# Mutating a helical minibinder against the methyltransferase UbiE

The starting design was a 66-residue minibinder that laid its first and third helices against a largely helical, hydrophobic surface of UbiE, a ubiquinone/menaquinone biosynthesis C-methyltransferase from Alphaproteobacteria.

Target sequence: MKNLSNQFGNKKVSKSQKTKMVQDVFHKVSENYDLMNDLMSLGAHRLWKKRLLDIINIRDNEIIIDVGAGTGDIGSGIIKNNTSCKVYLVDSNPSMIRKGKSKTLNLNSRAKWINASAEKLPFNKKFFDKYLISFCLRNVTNIEESLIESYRVLKDGGQFVCLEFSKPITPMFNNIYNIYKNNIIPILGHYISNQKSSYQYLAESIDNFPNQKYLTYKLKEVGYVNIKHYNLFNGIAAIHSGWKV

Starting design: EDPEDELIDAFAELFRALGFSPKKIRRIERELRRFFRRNPDPGDIAALVIAIARRAFAEARRLRQQ

Computed backbone of the complex, before any changes:
Amino acid sequence: MKNLSNQFGNKKVSKSQKTKMVQDVFHKVSENYDLMNDLMSLGAHRLWKKRLLDIINIRDNEIIIDVGAGTGDIGSGIIKNNTSCKVYLVDSNPSMIRKGKSKTLNLNSRAKWINASAEKLPFNKKFFDKYLISFCLRNVTNIEESLIESYRVLKDGGQFVCLEFSKPITPMFNNIYNIYKNNIIPILGHYISNQKSSYQYLAESIDNFPNQKYLTYKLKEVGYVNIKHYNLFNGIAAIHSGWKV
Amino acid sequence: EDPEDELIDAFAELFRALGFSPKKIRRIERELRRFFRRNPDPGDIAALVIAIARRAFAEARRLRQQ
Repeated sequence: MKNLSNQFGNKKVSKSQKTKMVQDVFHKVSENYDLMNDLMSLGAHRLWKKRLLDIINIRDNEIIIDVGAGTGDIGSGIIKNNTSCKVYLVDSNPSMIRKGKSKTLNLNSRAKWINASAEKLPFNKKFFDKYLISFCLRNVTNIEESLIESYRVLKDGGQFVCLEFSKPITPMFNNIYNIYKNNIIPILGHYISNQKSSYQYLAESIDNFPNQKYLTYKLKEVGYVNIKHYNLFNGIAAIHSGWKV
Repeated sequence: EDPEDELIDAFAELFRALGFSPKKIRRIERELRRFFRRNPDPGDIAALVIAIARRAFAEARRLRQQ
């Protein structure tokens, strides 16, 4: 089993170096964040985020945490579809928070931005009804610590939901996607924005992230039950859902 | 090397993986070079790249069903 805490993409690094280098990547791509999402998702990230919201079925008066909130797309969707919930938007990257605050000014009374890491959330145990993490888990310093922290902050009866790039199910999809993300995307990143290495990291982070079954296993280890996953675009991305009892 | 040539070569590799003939790949390469000669803005380049990639995945899905 790979120790992802000491890897930045395919490079071996210290834990503190990984944290800083990942933050630098997202600082560099923050100006083109929507473009990055479109390229990495083949234009489907908004549809996948909508599918995420359908799965989580947020109820009145629920308290939601969105970890790795980025520019607040998920939080905006939640508040647009529910008039009584409260959303905590958590990101460890100041550039993302700045852009997210600007984009979500009209949601201020029901949305609260918090600068924190997924591994150490500044909340008491059993505080949230729902825990969301979207296109972030592959980039955290320690996936296991992040999953343990997600379980701690959830109420009994709470739900964990993760949307993340995963592994295509069929060999031909996998081969085509590998060429796309490992070759085409970094070249395009260089051509458009002179950010080849940042996009190369993003592609490598997908390669190193565990498949659908292994993430399910990690969720079981933490204590989640009734774990399901939903493949998107032949497994290029997946949504995992689990419950705390 | 020229980023345009690198990108076109990477797409050629993708189409080879789908089983496209060398003749068909050369036709696609000519179309891509014509597109880049028009000095497209970054948004148009990204949209084309996504469209081509989605078309490739659609072809991969079709071949899987055989």

Binder helix 1 ran along the target from I176 to Y191, and helix 2 contributed F36 beside target Y191. Helix 3 crossed target D38, L39 and L42 and set its own F57 in a pocket of aromatic and aliphatic side chains, ending near target M172 and F173.

All structures and effects described here came from computation, with no experimental measurement. Every mutation was in the binder, and each design was built on and compared with the best design so far.

## E4H, A17G and P42V

The first design combined E4H and A17G in helix 1 with P42V in helix 3, and the modelled interaction became much weaker. Binder E4 had hydrogen-bonded to target Y191, P42 had rested on target I192, and A17 had only grazed the surface. No reliable pose emerged, so the lost hydrogen-bonding group and the helix-loosening glycine remained only possible causes.

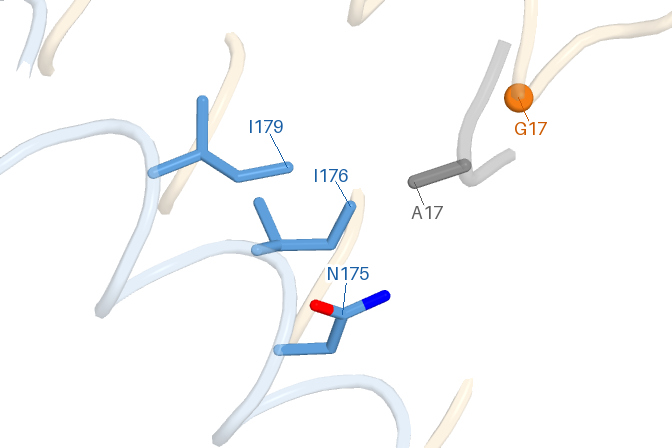
A17G, overlaid on the earlier pose, with the old side chain in gray, the new in orange and target N175, I176 and I179 in blue. The close-ups each come from a single predicted structure, whose polar contacts are dashed; the discussion ignores those that don't recur across predictions.

## P3G, E6R and A46G

Together, P3G, E6R and A46G were far inferior by the score. In helix 1, P3 had met target H190 and Y191, and E6 had met target I187; A46 in helix 3 had made only glancing contact. The variant could not be placed with confidence. Added flexibility and the charge reversal may both have contributed.

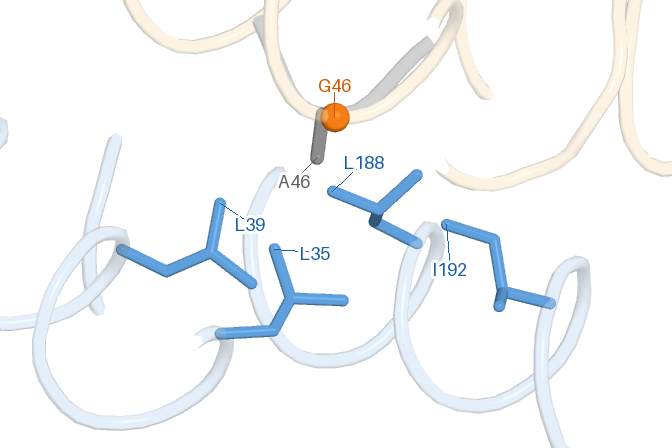
A46G beside target L35, L39, L188 and I192.

## R54M and A60M

The helix 3 mutations R54M and A60M weakened the modelled interaction. Binder M54 kept contact with target L42 and reached F233, but could not replace arginine's hydrogen bond to the L42 backbone. Binder M60 touched target M172 and F173, as alanine had, while binder F57 lost target I236. Either loss might have outweighed the extra hydrophobic surface.

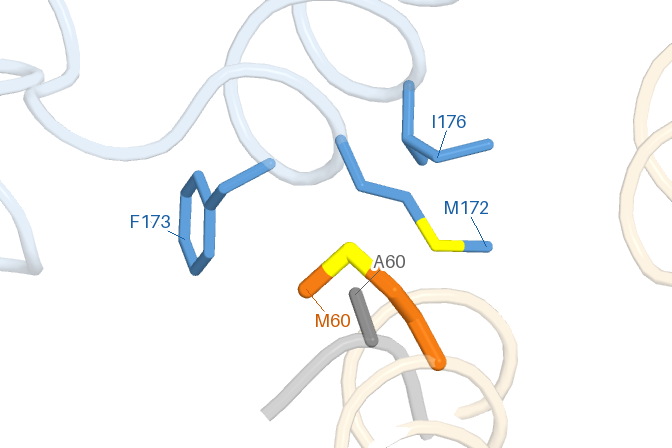
A60M with target M172, F173 and I176.

## F11I

With the single mutation F11I in helix 1, the modelled interaction grew stronger. Phenylalanine had packed against target I184, whereas isoleucine scarcely reached it. Binder L7 also lost target I184, and binder A60 lost target M172, so the contacts did not explain the gain. The smaller side chain may have fitted better within the binder. F11I was carried forward.

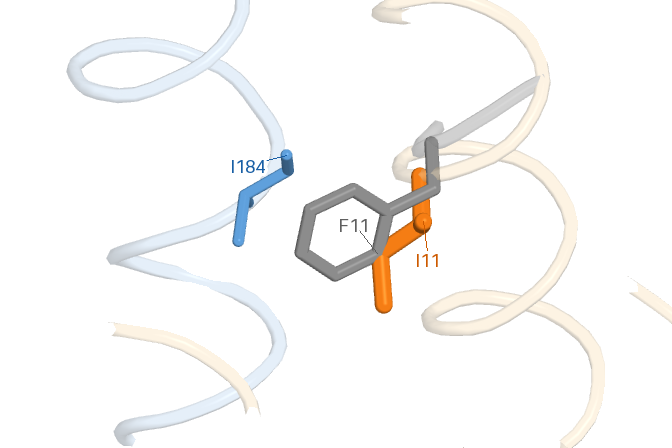
F11I next to target I184.

## P3T, I50L and R54E

Adding P3T, I50L and R54E to the F11I design made it far inferior by the score. Binder P3 had lain against target H190 and Y191, and I50 against target D38, L39 and L42. No dependable pose was found. Glutamate at binder position 54 could not donate a hydrogen bond as arginine could, and might have been repelled by target D38, but its effect was not isolated.

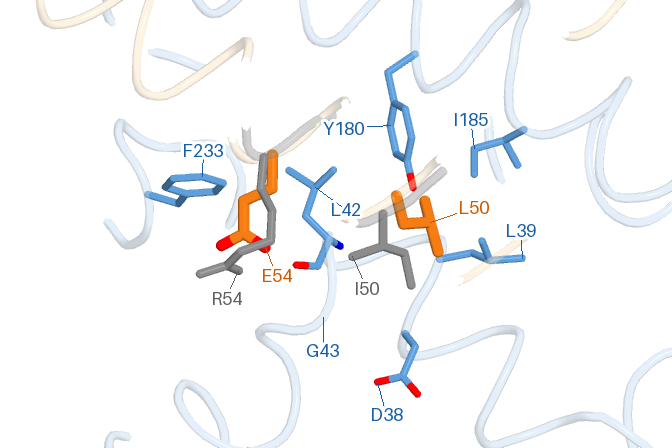
I50L and R54E, overlaid on the earlier pose, among target D38, L39, L42, G43, Y180, I185 and F233.

## A60W

A60W, late in helix 3, greatly weakened the modelled interaction. Alanine had touched target F173, and tryptophan reached T170, M172 and I176 as well. Helix 1 also gained contacts, including a salt bridge from E6 to target K196. Along helix 3, however, P42, R54 and F57 lost their packing against target I192, L42 and I236, respectively. The bulky ring probably levered that helix out of its seat, at a cost the new contacts did not repay.

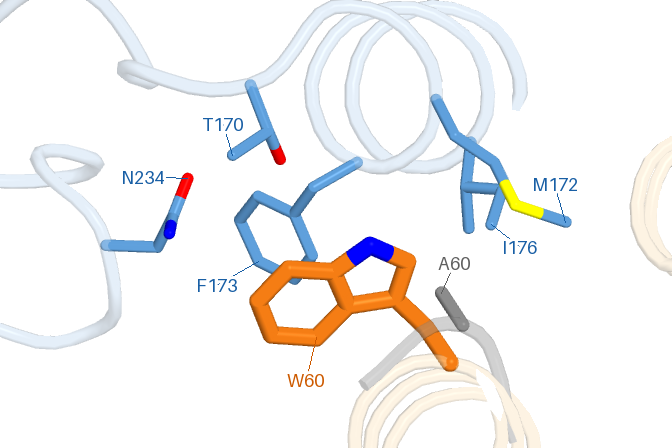
A60W amid target T170, M172, F173, I176 and N234.

## L18R

The design carrying L18R in helix 1 was far inferior by the score. Leucine had covered target I176, and the arginine variant had no trustworthy pose. A charged group was probably a poor partner for this nonpolar patch, where it would shed water with little compensation.

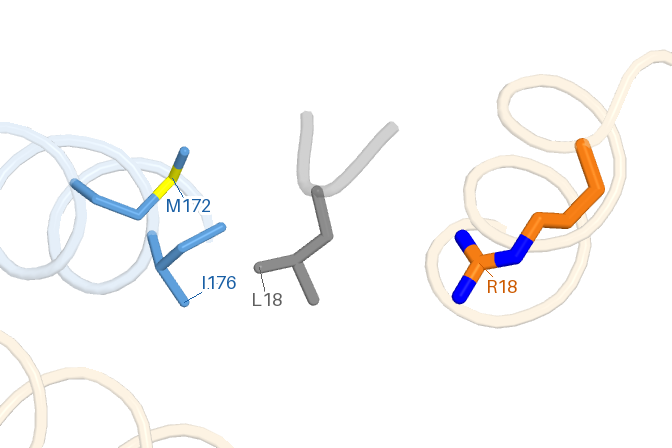
L18R, overlaid on the earlier pose, near target M172 and I176.

## V49M and Q65M

The modelled interaction became weaker with V49M and Q65M, both in helix 3. Binder M49 kept valine's contact with target L188 and added I184, which binder L7 also regained. Position 65 made no lasting contact before or after. These contacts offered no clear reason for the decline, although methionine's flexible chain may have been more costly to fix in place than valine.

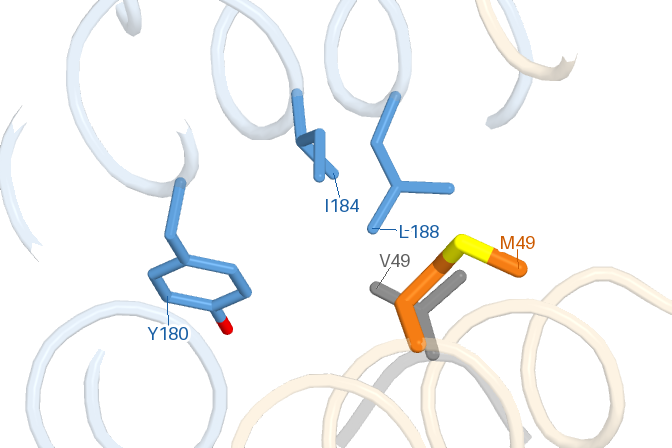
V49M facing target Y180, I184 and L188.

## F57R

F57R in helix 3 left the modelled interaction much weaker. Phenylalanine had filled the pocket formed by target L42, F173, I176, Y177, F233 and I236. With arginine, the binder could not be positioned reliably, presumably because the pocket offered no acidic partner for a buried positive charge.

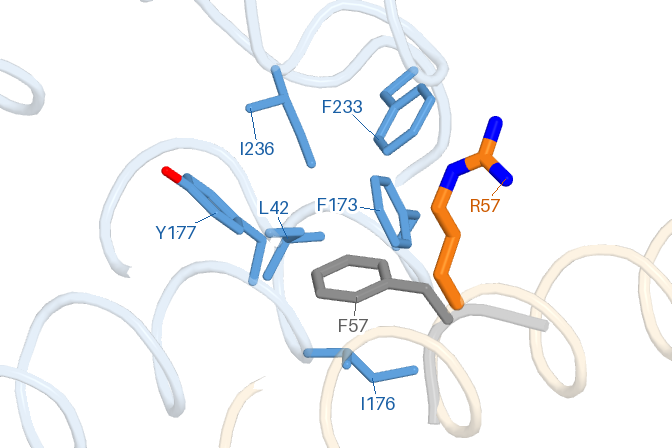
F57R at the pocket of target L42, F173, I176, Y177, F233 and I236.

## F36Q and A60L

Pairing F36Q in helix 2 with A60L in helix 3 gave a far inferior design by the score. Glutamine only brushed target Y191, against which phenylalanine had packed. Leucine added target M172 and I176 to alanine's contact with F173, but neighboring binder R61 lost F173. Both the missing aromatic contact and crowding at position 60 were plausible causes.

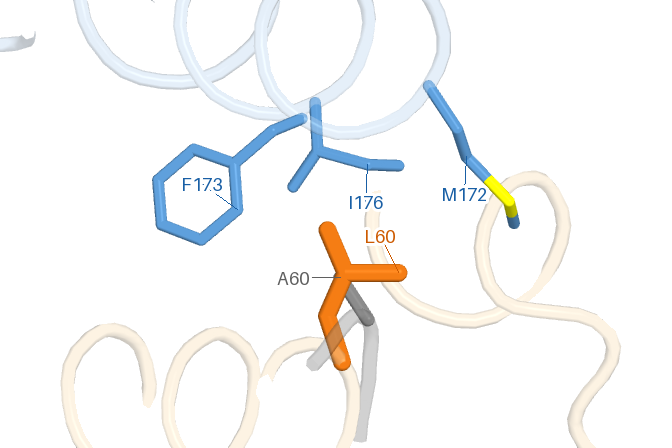
A60L against target M172, F173 and I176.

## A10M and P42V

A much weaker modelled interaction followed A10M and P42V. Binder A10 in helix 1 had sat against target I184, and P42 at the start of helix 3 against target I192. No convincing pose remained. Methionine may have been too long for alanine's space, or proline may have helped to start its helix; neither mutation was tested alone.

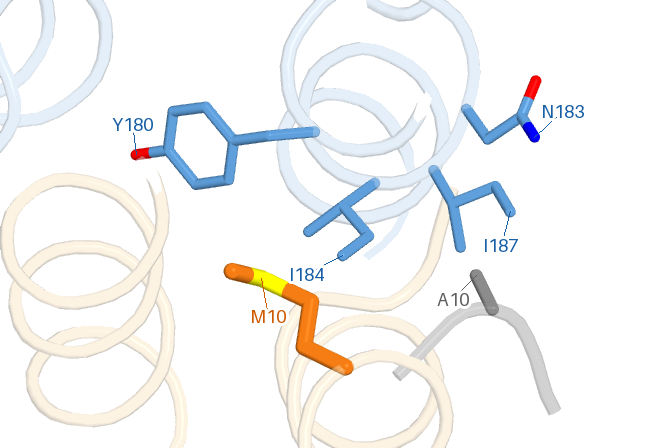
A10M, overlaid on the earlier pose, with target Y180, N183, I184 and I187.

## F57V

By the score, F57V was far inferior to the best design so far. Valine preserved the nonpolar character of the residue that had occupied the target pocket, yet gave no reliable pose. Taken with F57R, this suggested that the pocket needed size and shape as well as hydrophobicity.

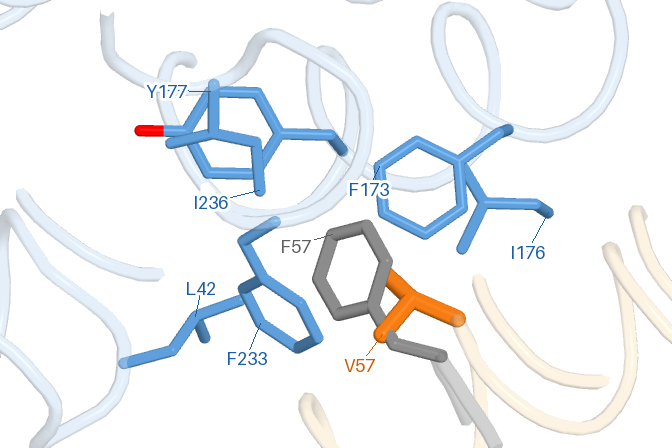
F57V surrounded by target L42, F173, I176, Y177, F233 and I236.

## A10W, E13W and I50W

Introducing A10W, E13W and I50W sharply weakened the modelled interaction. In helix 1, A10 and E13 had contacted target I184 and I179, respectively, while I50 in helix 3 had nestled against target D38, L39 and L42. The variant's placement was uncertain. Large rings at already occupied sites probably kept the surfaces apart, though no single one could be blamed.

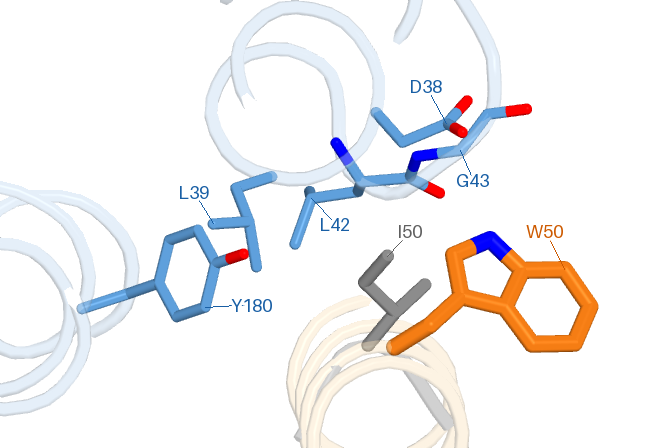
I50W, overlaid on the earlier pose, beside target D38, L39, L42, G43 and Y180.

## E4Q, I50M and F57I

The combination of E4Q, I50M and F57I proved far inferior by the score. It altered the binder's partners for target Y191, the patch around target L39 and the hydrophobic pocket, and no pose could be trusted. Given F57V, losing the aromatic ring was a likely cause, although the other mutations may have added to it.

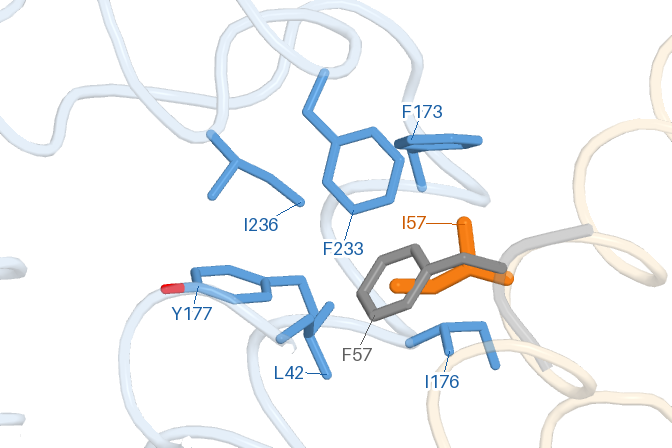
F57I with target L42, F173, I176, Y177, F233 and I236.

## P3I and R64I

P3I and R64I, near opposite ends of the chain, strengthened the modelled interaction. Binder I3 retained proline's contacts with target H190 and Y191. Binder R64 had held no steady contact in the F11I design, whereas I64 packed against target T170 and F173. Binder A60 and L63 regained target M172, and E4 recovered its hydrogen bond to target Y191. Nonpolar side chains seemed to settle the edges of the interface, although their separate shares were unknown. Both were carried forward with F11I.

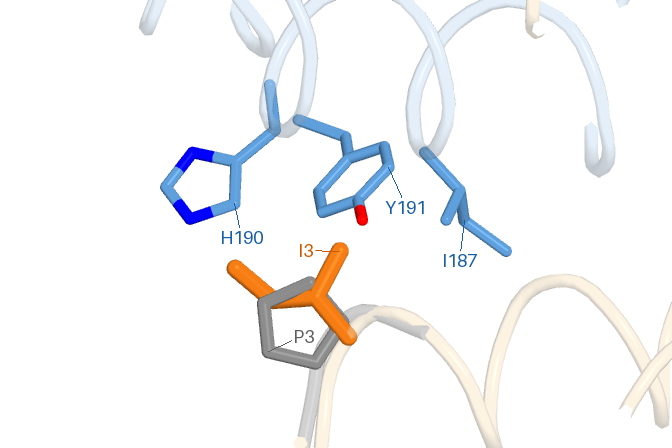
P3I alongside target I187, H190 and Y191.

## G43R, I45V and A47Y

The design adding G43R, I45V and A47Y early in helix 3 was superior by the score. Where A47 had made no stable contact, Y47 lay against target L35 and D38 and hydrogen-bonded to D38. Binder V45 kept isoleucine's contact with target Y191, and R43, replacing an uninvolved glycine, only skimmed target N32 and L35.

Elsewhere, binder I3 gained target I187, A46 gained target I192, and E13 hydrogen-bonded to target N183. Binder E4 lost its hydrogen bond, and L14 its contact with target I184. Tyrosine's ring and hydroxyl appeared well suited to a partly nonpolar, partly acidic patch, but its contribution was not isolated. All three mutations were kept.

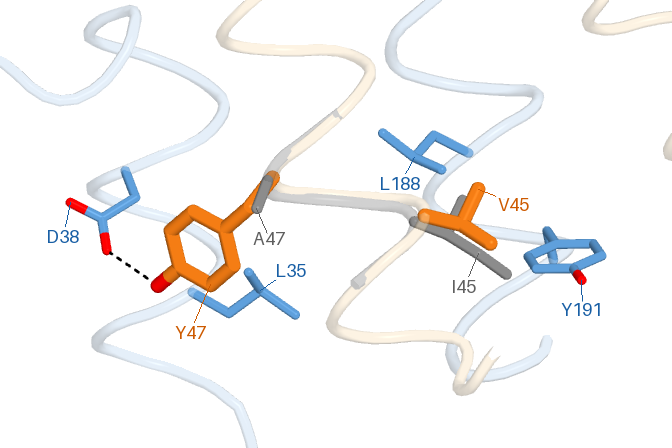
I45V and A47Y with target L35, D38, L188 and Y191.

## I3N and I11M

The modelled interaction weakened when I3N and I11M were made in helix 1. Asparagine exchanged isoleucine's packing against target I187, H190 and Y191 for a hydrogen bond to H190. Methionine restored the contact with target I184 that I11 had hardly made. A hydrogen bond competing with water may have been worth less than the lost packing, and a longer residue at position 11 may also have been unhelpful.

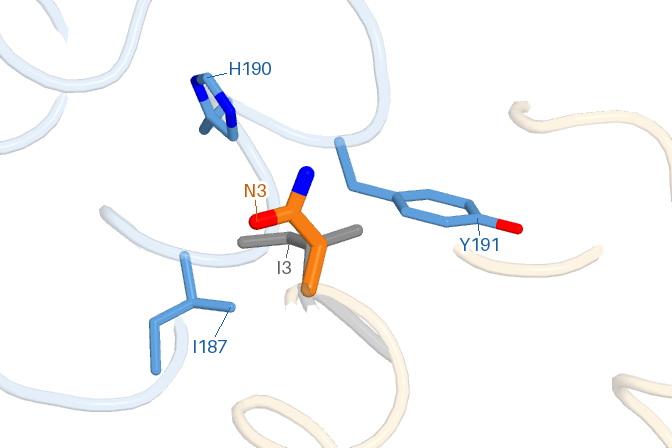
I3N near target I187, H190 and Y191.

## A60L and R61M

A60L and R61M in helix 3 produced a design that was inferior by the score. Binder L60 kept target F173 and traded M172 for I176, while M61 extended arginine's contact with target F173 to F233 and N234. Binder F57 gained target Y180 but lost I236, L63 lost target M172, and target I184 met binder L14 instead of A10. As with A60W, extra bulk may have shifted F57 in its pocket.

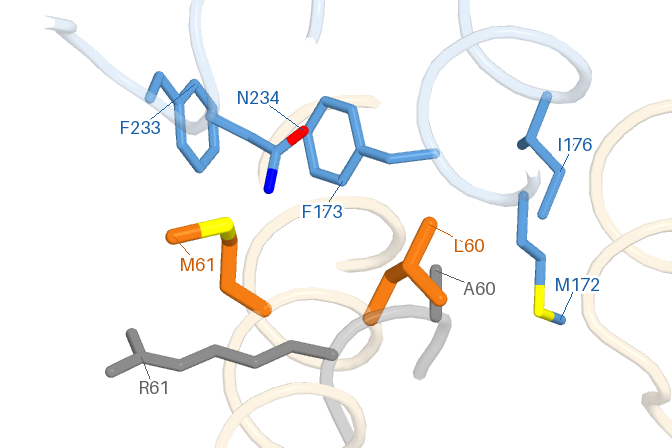
A60L and R61M beside target M172, F173, I176, F233 and N234.

## The design with P3I, F11I, G43R, I45V, A47Y and R64I

The best design overall carried these six mutations. It was far superior to the starting design by the score, and its interface was predicted with confidence.

Final design: EDIEDELIDAIAELFRALGFSPKKIRRIERELRRFFRRNPDPRDVAYLVIAIARRAFAEARRLIQQ

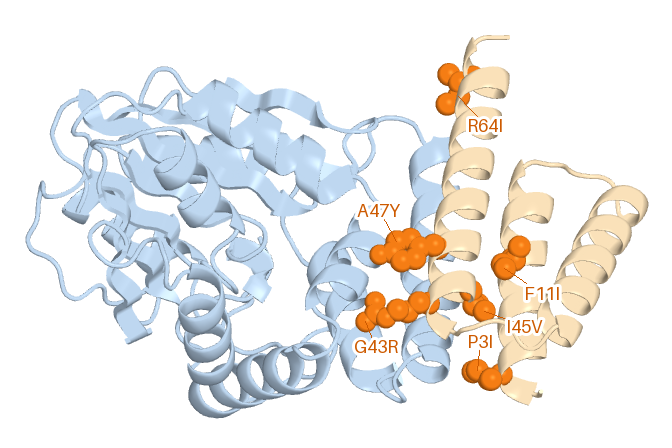
The final complex, with the target in pale blue, the binder in pale orange and the side chains that differ from the start as orange spheres.

## What the target wanted from a binder

The predictions favored phenylalanine at binder position 57, filling the target's hydrophobic pocket. Around this anchor, they favored keeping nonpolar partners in place: binder L18 for target I176, F36 for target Y191, V49 for target L188, and I50 for target L39 and L42. Of these supporting positions, only 18 was mutated alone. Isoleucine was preferred to phenylalanine at binder position 11, and was favored jointly at edge positions 3 and 64.

The favored design also combined packing with hydrogen bonding, through binder Y47 at target D38, R54 at the backbone of target L42, and E13 at target I179 and N183.

The predictions disfavored arginine at binder positions 18 and 57, a small branched residue at 57, and bulk at 60, where every design that replaced alanine lost ground. Enlarging A10, introducing helical glycines and replacing P42, I50 or R54 also fared poorly, though only tested in combinations. Overall, they favored extending contact at the margins of the interface while leaving its closely fitted center undisturbed.